# Side-chain choices in an antibody against a cyclophilin-like domain

The target was a cyclophilin TM1367-like domain-containing protein from Nitrososphaerota.

Target sequence: MQQPPAGSVSRFKLTIEIANKGSASAELVRHLAPLTSNAILKALPLQDRIHRYADKFAYIETGLVIGAEKQKTQFRRGDLAYLTTNGSICVFLQDATVQPMNPLGIITGNIEVVESSQPGDVMVVKKA

Starting antibody Fv: VH: QVQLVQSGAEVKKPGASVKVSCKASGYSITSHIVNWMRQAPGQGLEWMGWISHKNDIKTYADKFQGRVTFTLDTSISTAYMELSRLRSDDTAVYYCAREVYYEEPHLFLLDIWGQGTLVTVSS VL: DVVMTQSPLSLPVTLGQPASISCRSSQSLLDVFGSSKLHWYLQKPGQSPQLLIYLASNRASGVPDRFSGSGSGTDFTLKISRVEAEDVGVYYCMQSFGKPYTFGQGTKLEIK

A model of the two together, with the target as the first chain:
Amino acid sequence: MQQPPAGSVSRFKLTIEIANKGSASAELVRHLAPLTSNAILKALPLQDRIHRYADKFAYIETGLVIGAEKQKTQFRRGDLAYLTTNGSICVFLQDATVQPMNPLGIITGNIEVVESSQPGDVMVVKKA
Amino acid sequence: QVQLVQSGAEVKKPGASVKVSCKASGYSITSHIVNWMRQAPGQGLEWMGWISHKNDIKTYADKFQGRVTFTLDTSISTAYMELSRLRSDDTAVYYCAREVYYEEPHLFLLDIWGQGTLVTVSS
Amino acid sequence: DVVMTQSPLSLPVTLGQPASISCRSSQSLLDVFGSSKLHWYLQKPGQSPQLLIYLASNRASGVPDRFSGSGSGTDFTLKISRVEAEDVGVYYCMQSFGKPYTFGQGTKLEIK
Repeated sequence: MQQPPAGSVSRFKLTIEIANKGSASAELVRHLAPLTSNAILKALPLQDRIHRYADKFAYIETGLVIGAEKQKTQFRRGDLAYLTTNGSICVFLQDATVQPMNPLGIITGNIEVVESSQPGDVMVVKKA
Repeated sequence: QVQLVQSGAEVKKPGASVKVSCKASGYSITSHIVNWMRQAPGQGLEWMGWISHKNDIKTYADKFQGRVTFTLDTSISTAYMELSRLRSDDTAVYYCAREVYYEEPHLFLLDIWGQGTLVTVSS
Repeated sequence: DVVMTQSPLSLPVTLGQPASISCRSSQSLLDVFGSSKLHWYLQKPGQSPQLLIYLASNRASGVPDRFSGSGSGTDFTLKISRVEAEDVGVYYCMQSFGKPYTFGQGTKLEIK
């Protein structure tokens, strides 16, 4: 049984923990935005209080300063993206058209824990 | 009614550590994030970081990483800031402040500050 | 780090006259809701800081109408329409857009 070469898949497993509520699993997909993904991986763990943009996405401010990279405006429920204007990691809770963001990856399990989060809950993004 | 009461002034030698307490009164320390700031004599305010009101999760400003530790004792509704390897330029008034979320306009603010704790580091 | 620059650093004012304090950030403070994460605090002599203005222009509870804030993005102004004796202290702008949160150097308002 053979695993794909790391460079060809470029995926990194993450845990997205909502303090006192549980964890979601996620993957950074590096080839979507390699410079952004590398900067985030080097800075993990990242944590902050959750902000909500209605039911569209939840986000945390990372303190990172990263420029635009392969930006998209259309995202699906479960997508991860980096919002350059305030340095935030966004978790999409529904399909949405938004301002341009750097694509990062996808939630791979238990998105319900992020959906149940409230503003002020603490999200921790860390390597799995 | 709602207030943060800090421990009293301290005088320390260089190389020592100091632990400042911040007791929540009129509310539970577990209901809000606590931020720490300091103000050196004749200087402005400087943010040191915050500690979550849940699971003892913390963020330190890079300048203090490795020297500062925030803790909570939820049984007595008290937050602590410990600064180690003190230098003379750590002489400052240290403040804790409560962070509150406002739904409109989707904002976290520091609404109540402790009275401040003077820490003097002298040889 | 976001650098916050205030001017003037010392502001002597005659009672009843207006006062104006400027604050500039090294980068835009606009959030996804279109609000600038810029706040003003007053530290009266011997006291801890107290919130005056949040999100550039909103007065905190209990703050008199003579205080007003304006600006967006990177350039902000706090105005006092008529200075009173109780307004003496050091005024700070503070950004909560990014970590570390940072403060301006402070503006010391005095009655001359």

The site lay mostly on strands, where charged Asp48, Arg49 and Glu61 mixed with His51, Tyr53 and Val122. Loops contributed Leu64, Thr84 to Asn86, and Pro119.

Antibody residues are labelled VH or VL, and unlabelled residues belong to the target. Numbering is sequential along each chain. Each variant was compared with its parent, the best design up to that point. All structures and binding effects described here, however plausible, were computed rather than measured.

## The light-chain loops

Variant 1 put tyrosine in place of VL Phe33, a CDR-L1 residue that rested against Tyr53. Predicted affinity rose sharply, and this variant became the parent. The ring stayed on Tyr53 and added hydrogen bonds to the backbone of Arg52 and Ala54. The new hydroxyl probably explained the gain, by satisfying backbone groups without sacrificing aromatic packing.

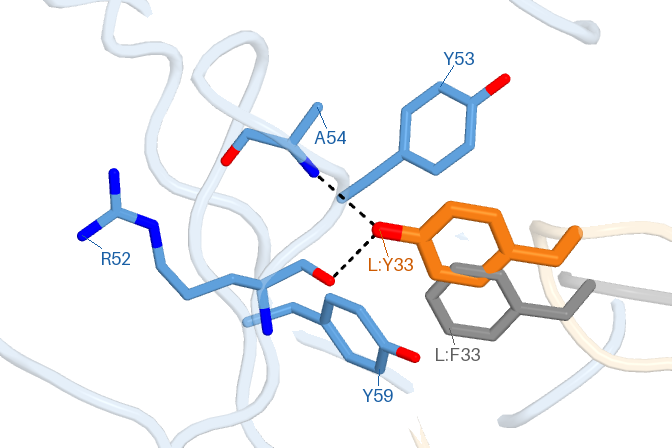
Tyrosine in place of VL Phe33 beside Arg52, Tyr53 and Ala54, with the old side chain gray, the new one orange and target residues blue. These views use one predicted model apiece and draw its polar contacts as dashes; the text goes by what most predictions agree on, which may be fewer bonds.

Variant 2 combined lysine in place of VH Pro105, arginine in place of VL Lys37 and arginine in place of VL Gly98. The proline had no lasting target contact, the original lysine formed a salt bridge with Glu61, and the glycine, in CDR-L3, grazed Glu61. The combination was computed to be favorable and was carried forward.

VL Arg98 hydrogen-bonded to the backbone of Leu64, Thr84 and Thr85 and lay against Asn86. VL Arg37 lost the salt bridge, and VH Lys105 found no steady partner. Arginine's long reach and many hydrogen-bond donors suit exposed loop carbonyls, so VL Arg98 was a plausible contributor, although no variant isolated it.

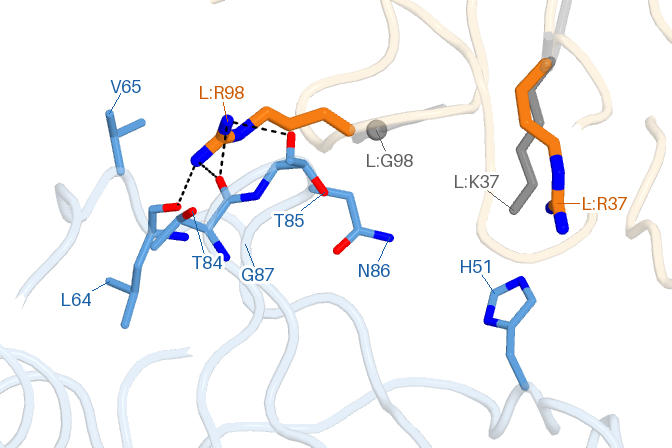
Arginines in place of VL Gly98 and VL Lys37, with His51, Leu64, Thr84, Thr85 and Asn86.

## The surface around Val122

Variant 3 had phenylalanine in place of VH Ile33, aspartate in place of VH Ser52 and glycine in place of VL Ser96. The isoleucine, in CDR-H1, contacted Arg49, while the serines only brushed Val122 and Glu61, respectively. This variant was predicted to bind more tightly and became the parent.

VH Phe33 spanned Arg49 and Val122, VH Asp52 settled against Val122, and VL Gly96 remained at the fringe of Glu61. Fuller coverage of Val122 may have helped, but the comparison could not divide the credit.

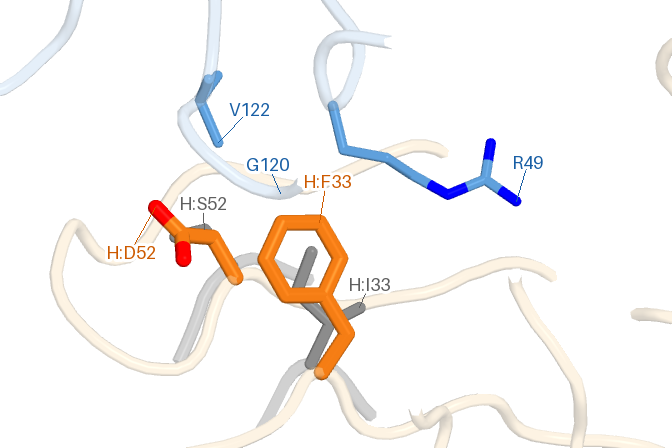
Phenylalanine in place of VH Ile33 and aspartate in place of VH Ser52, near Arg49, Gly120 and Val122.

Variant 4 put serine in place of VH Asn55, which touched Ala19 and hydrogen-bonded to Asn20 from CDR-H2. The mutation was predicted to be harmless but offered no gain, so the parent stood. The shorter serine only skimmed Ala19, Asn20 and Val122, suggesting that the asparagine's contacts were worth little.

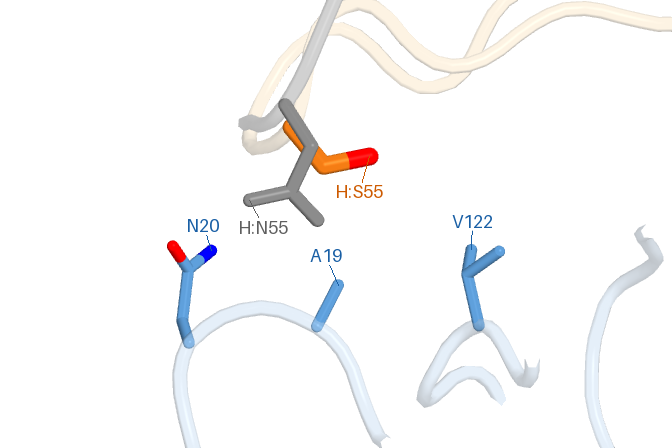
Serine in place of VH Asn55, with Ala19, Asn20 and Val122.

## Aromatic residues along the Arg49 strand

Variant 5 carried leucine in place of VH Phe33, serine in place of VH Asp52 and aspartate in place of VL Tyr33. In the parent, the VH pair covered Arg49 and Val122, and the tyrosine engaged Tyr53 and the flanking backbone. Predicted affinity fell, and the variant was set aside.

Packing on Val122 diminished, and VL Asp33 touched Tyr53 without bonding to the backbone. Either loss could have mattered. Aspartate lacks tyrosine's reach and normally cannot donate a side-chain hydrogen bond.

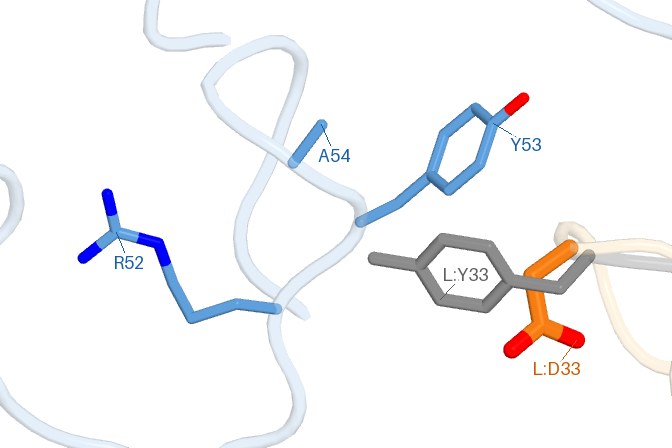
Aspartate in place of VL Tyr33, beside Arg52, Tyr53 and Ala54.

Variant 6 again had leucine in place of VH Phe33 and serine in place of VH Asp52, now with tryptophan in place of VL Tyr101. That CDR-L3 tyrosine hydrogen-bonded to Arg49 and Glu61. The set was computed to be unfavorable and was not kept.

The tryptophan leaned on Arg49 without those hydrogen bonds, and the VH pair again withdrew from Val122. Losing the hydroxyl may have been costly, but the shared VH mutations could also explain the result.

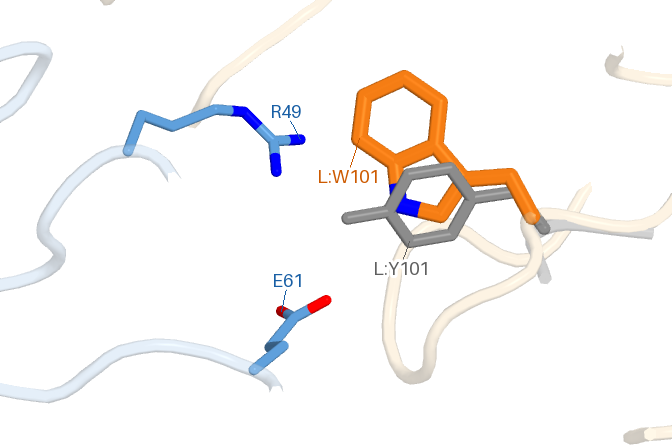
Tryptophan in place of VL Tyr101, with Arg49 and Glu61.

Variant 7 introduced only isoleucine in place of VH Phe108, whose ring extended from CDR-H3 across Arg49, His51, Pro119 and Gly120. It was predicted to bind more weakly, and the parent was retained. Isoleucine still met Arg49 and His51 but lost Pro119 and Gly120. Hydrophobicity alone was apparently insufficient on a patch that a broad, flat ring could span.

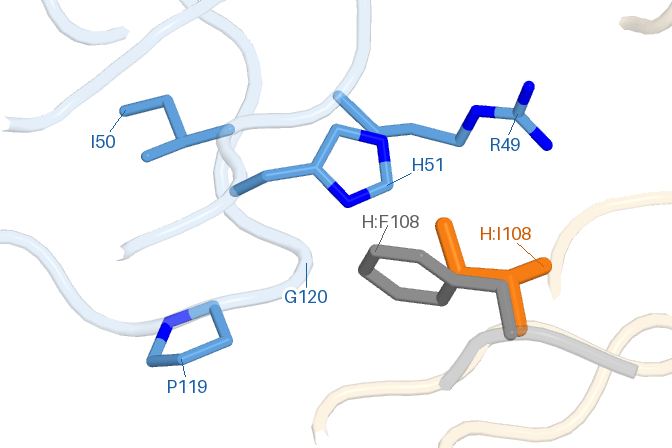
Isoleucine in place of VH Phe108, among Arg49, His51, Pro119 and Gly120.

Variant 8 restored isoleucine in place of VH Phe33, which lay on Arg49 and Val122. Predicted affinity was essentially unchanged, and the parent kept its phenylalanine. The isoleucine contacted only Arg49, so the ring's reach to Val122 seemed dispensable. By inference, the gain in variant 3 owed more to VH Asp52, VL Gly96 or both.

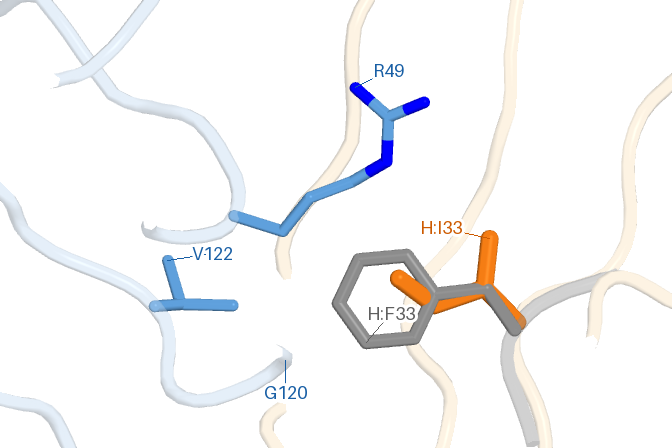
Isoleucine in place of VH Phe33, near Arg49, Gly120 and Val122.

Variant 9 combined aspartate in place of VH Asn55 with isoleucines in place of VH Phe108 and VL Tyr33. The original residues contacted the Asn20 loop, the patch between Arg49 and Pro119, and the Tyr53 region, respectively. Together the mutations were expected to hurt greatly, and none was adopted.

VH Asp55 scarcely reached its loop, VH Ile108 held only Arg49, and VL Ile33 touched Tyr53 without backbone hydrogen bonds. Weakening separate aromatic anchors at once probably accounted for the size of the effect, despite a restored salt bridge between VL Arg37 and Glu61.

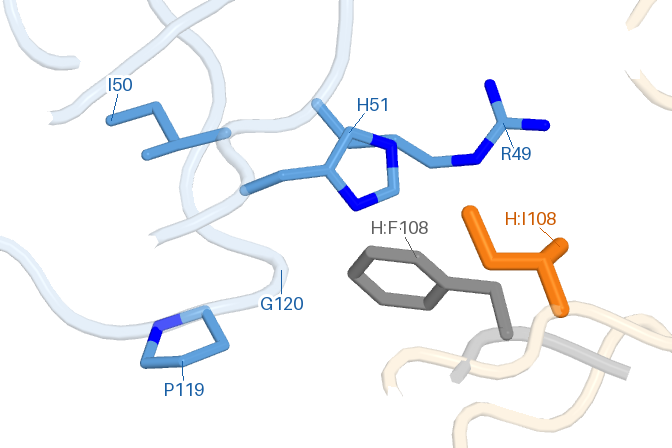
Isoleucine in place of VH Phe108 in variant 9, with Arg49, His51, Pro119 and Gly120.

## Around Gln47 and Asp48

Variant 10 had lysine in place of VH Trp50, leucine in place of VH Lys58 and arginine in place of VL Tyr101. The tryptophan packed against and hydrogen-bonded to Asp48, VH Lys58 made a backbone hydrogen bond to Gln47, and the tyrosine linked Arg49 with Glu61. The combination was predicted to be harmful and was dropped.

VH Lys50 and VL Arg101 formed salt bridges with Asp48 and Glu61, respectively, but each brought positive charge close to Arg49. VH Leu58 lost the bond to Gln47. Repulsion and lost aromatic packing may have outweighed the new ion pairs.

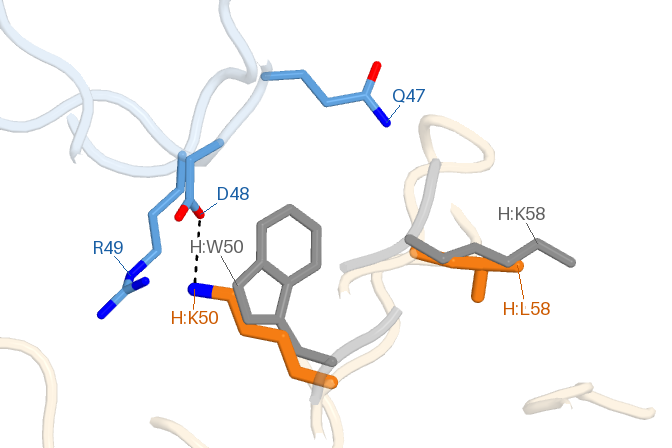
Lysine in place of VH Trp50 and leucine in place of VH Lys58, beside Gln47, Asp48 and Arg49.

Variant 11 carried methionine in place of VH Ile57, phenylalanine in place of VH Tyr101 and threonine in place of VL Tyr33. The isoleucine touched Gln47 and Val122, the VH tyrosine touched Pro119, and the VL tyrosine bonded to the backbone around Tyr53. Predicted affinity fell, leaving the parent in place.

Both VH replacements preserved their contacts, and the methionine also reached Val124. VL Thr33 kept Tyr53 but lost the backbone hydrogen bonds, the likeliest cause, though it was not tested alone.

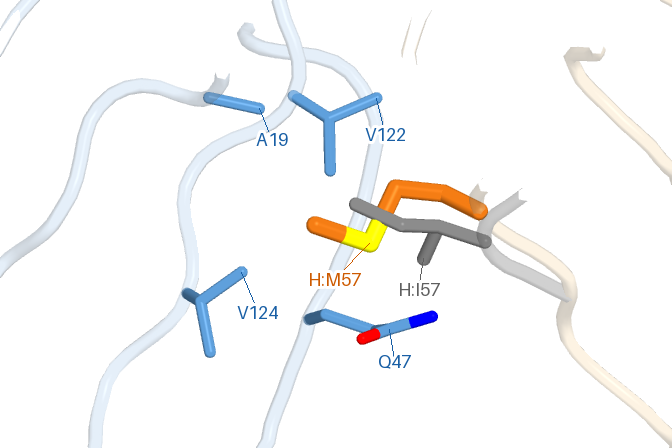
Methionine in place of VH Ile57, with Gln47, Val122 and Val124.

## The patch between Arg49 and Pro119

Variant 12 put arginines in place of VH Phe108 and VL Tyr33, and tryptophan in place of VL Phe97. The first covered this patch, the second engaged Arg52 through Ala54, and the third rested on Thr85 and Asn86. The variant was predicted to bind far more weakly and was discarded.

VH Arg108 retained only Arg49, a like charge. VL Arg33 kept Tyr53 and the Arg52 bond but lost Ala54, while VL Trp97 contacted Leu83, Asn86 and the Thr85 backbone. Repulsion and reduced packing at VH Arg108 probably contributed.

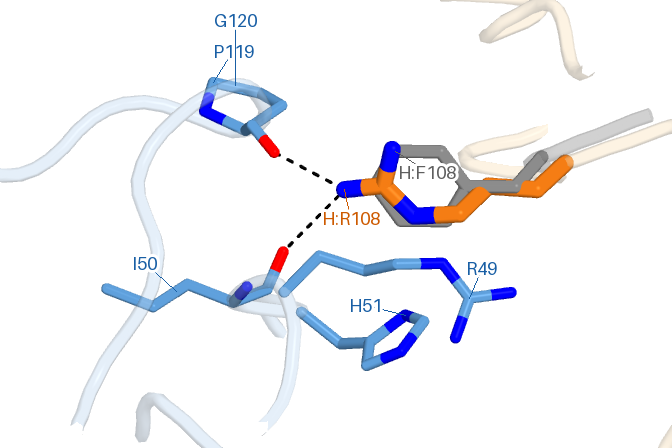
Arginine in place of VH Phe108, with Arg49, His51, Pro119 and Gly120.

Variant 13 combined tryptophans in place of VH Phe108 and VL Tyr101 with glutamate in place of VL Arg98. In the parent, these positions respectively covered the patch, linked Arg49 with Glu61, and bonded to the backbone of Leu64, Thr84 and Thr85. The set was computed to be strongly unfavorable and was not carried forward.

VH Trp108 preserved the phenylalanine's contacts, whereas VL Glu98 and VL Trp101 lost their predecessors' hydrogen bonds. The VL mutations were therefore the stronger suspects, particularly as glutamate cannot donate to carbonyls as arginine does.

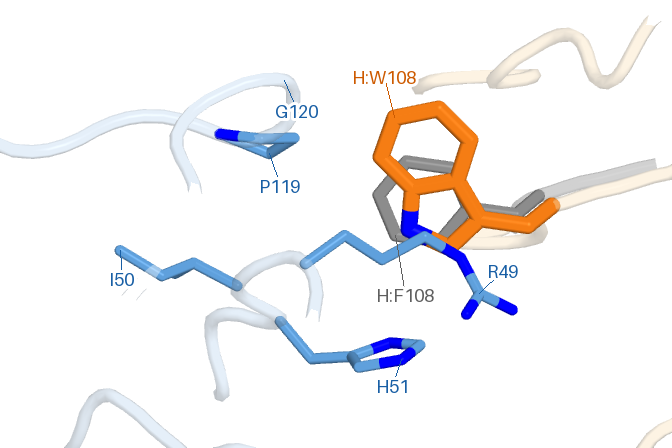
Tryptophan in place of VH Phe108, against Arg49, His51, Pro119 and Gly120.

Variant 14 had tyrosine in place of VH Phe33, histidine in place of VH Phe108 and arginine in place of VL Tyr33. Both phenylalanines had flanked Arg49, and the VL tyrosine had engaged the Tyr53 region. Predicted affinity fell steeply, and the parent remained. The complex could not be modelled reliably, so no contacts could explain the result.

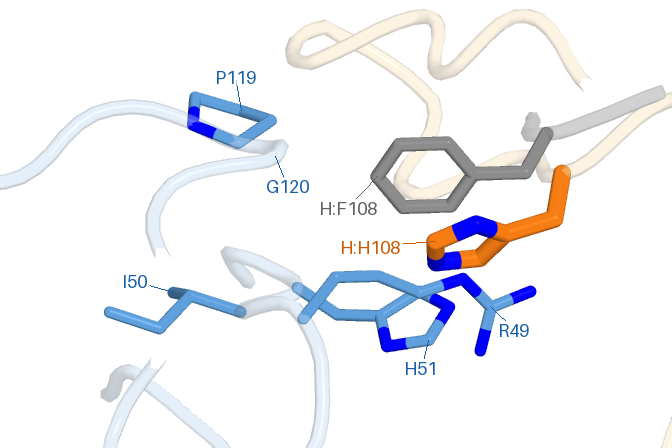
Histidine in place of VH Phe108, overlaid on the parent's pose, with Arg49, His51, Pro119 and Gly120.

## The whole interface

The best design was variant 3, which accumulated the mutations of the first three variants and was predicted to bind far more tightly than the starting antibody.

Its sequence: VH: QVQLVQSGAEVKKPGASVKVSCKASGYSITSHFVNWMRQAPGQGLEWMGWIDHKNDIKTYADKFQGRVTFTLDTSISTAYMELSRLRSDDTAVYYCAREVYYEEKHLFLLDIWGQGTLVTVSS VL: DVVMTQSPLSLPVTLGQPASISCRSSQSLLDVYGSSRLHWYLQKPGQSPQLLIYLASNRASGVPDRFSGSGSGTDFTLKISRVEAEDVGVYYCMQGFRKPYTFGQGTKLEIK

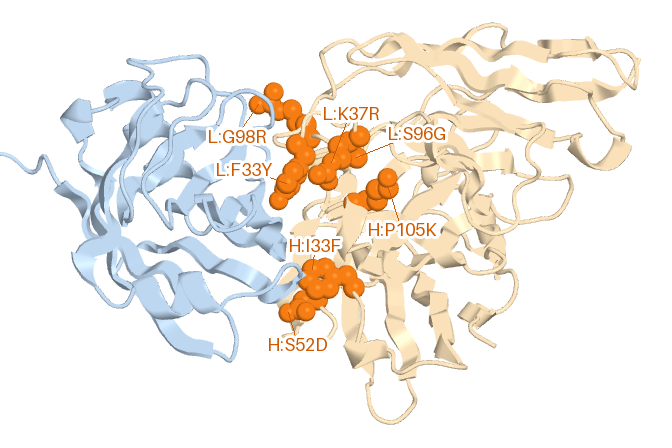
The final complex, with the target pale blue, the antibody pale orange and side chains that differ from the start as orange spheres.

The predictions most clearly favored tyrosine at VL 33, pairing a ring against Tyr53 with a hydroxyl for the neighboring backbone, and phenylalanine at VH 108, spanning Arg49 to Pro119. Combined mutations gave less direct support to arginine at VL 98 for the loop backbone, tyrosine at VL 101 between Arg49 and Glu61, tryptophan at VH 50 on Asp48, and aspartate at VH 52 beside Val122. VH 33 accepted isoleucine or phenylalanine, and VH 55 accepted serine or asparagine.

The predictions disfavored designs that replaced the main aromatic anchors with smaller side chains, gave up hydrogen bonds to the target's backbone, or added positive charge beside Arg49, even when that charge also made a salt bridge.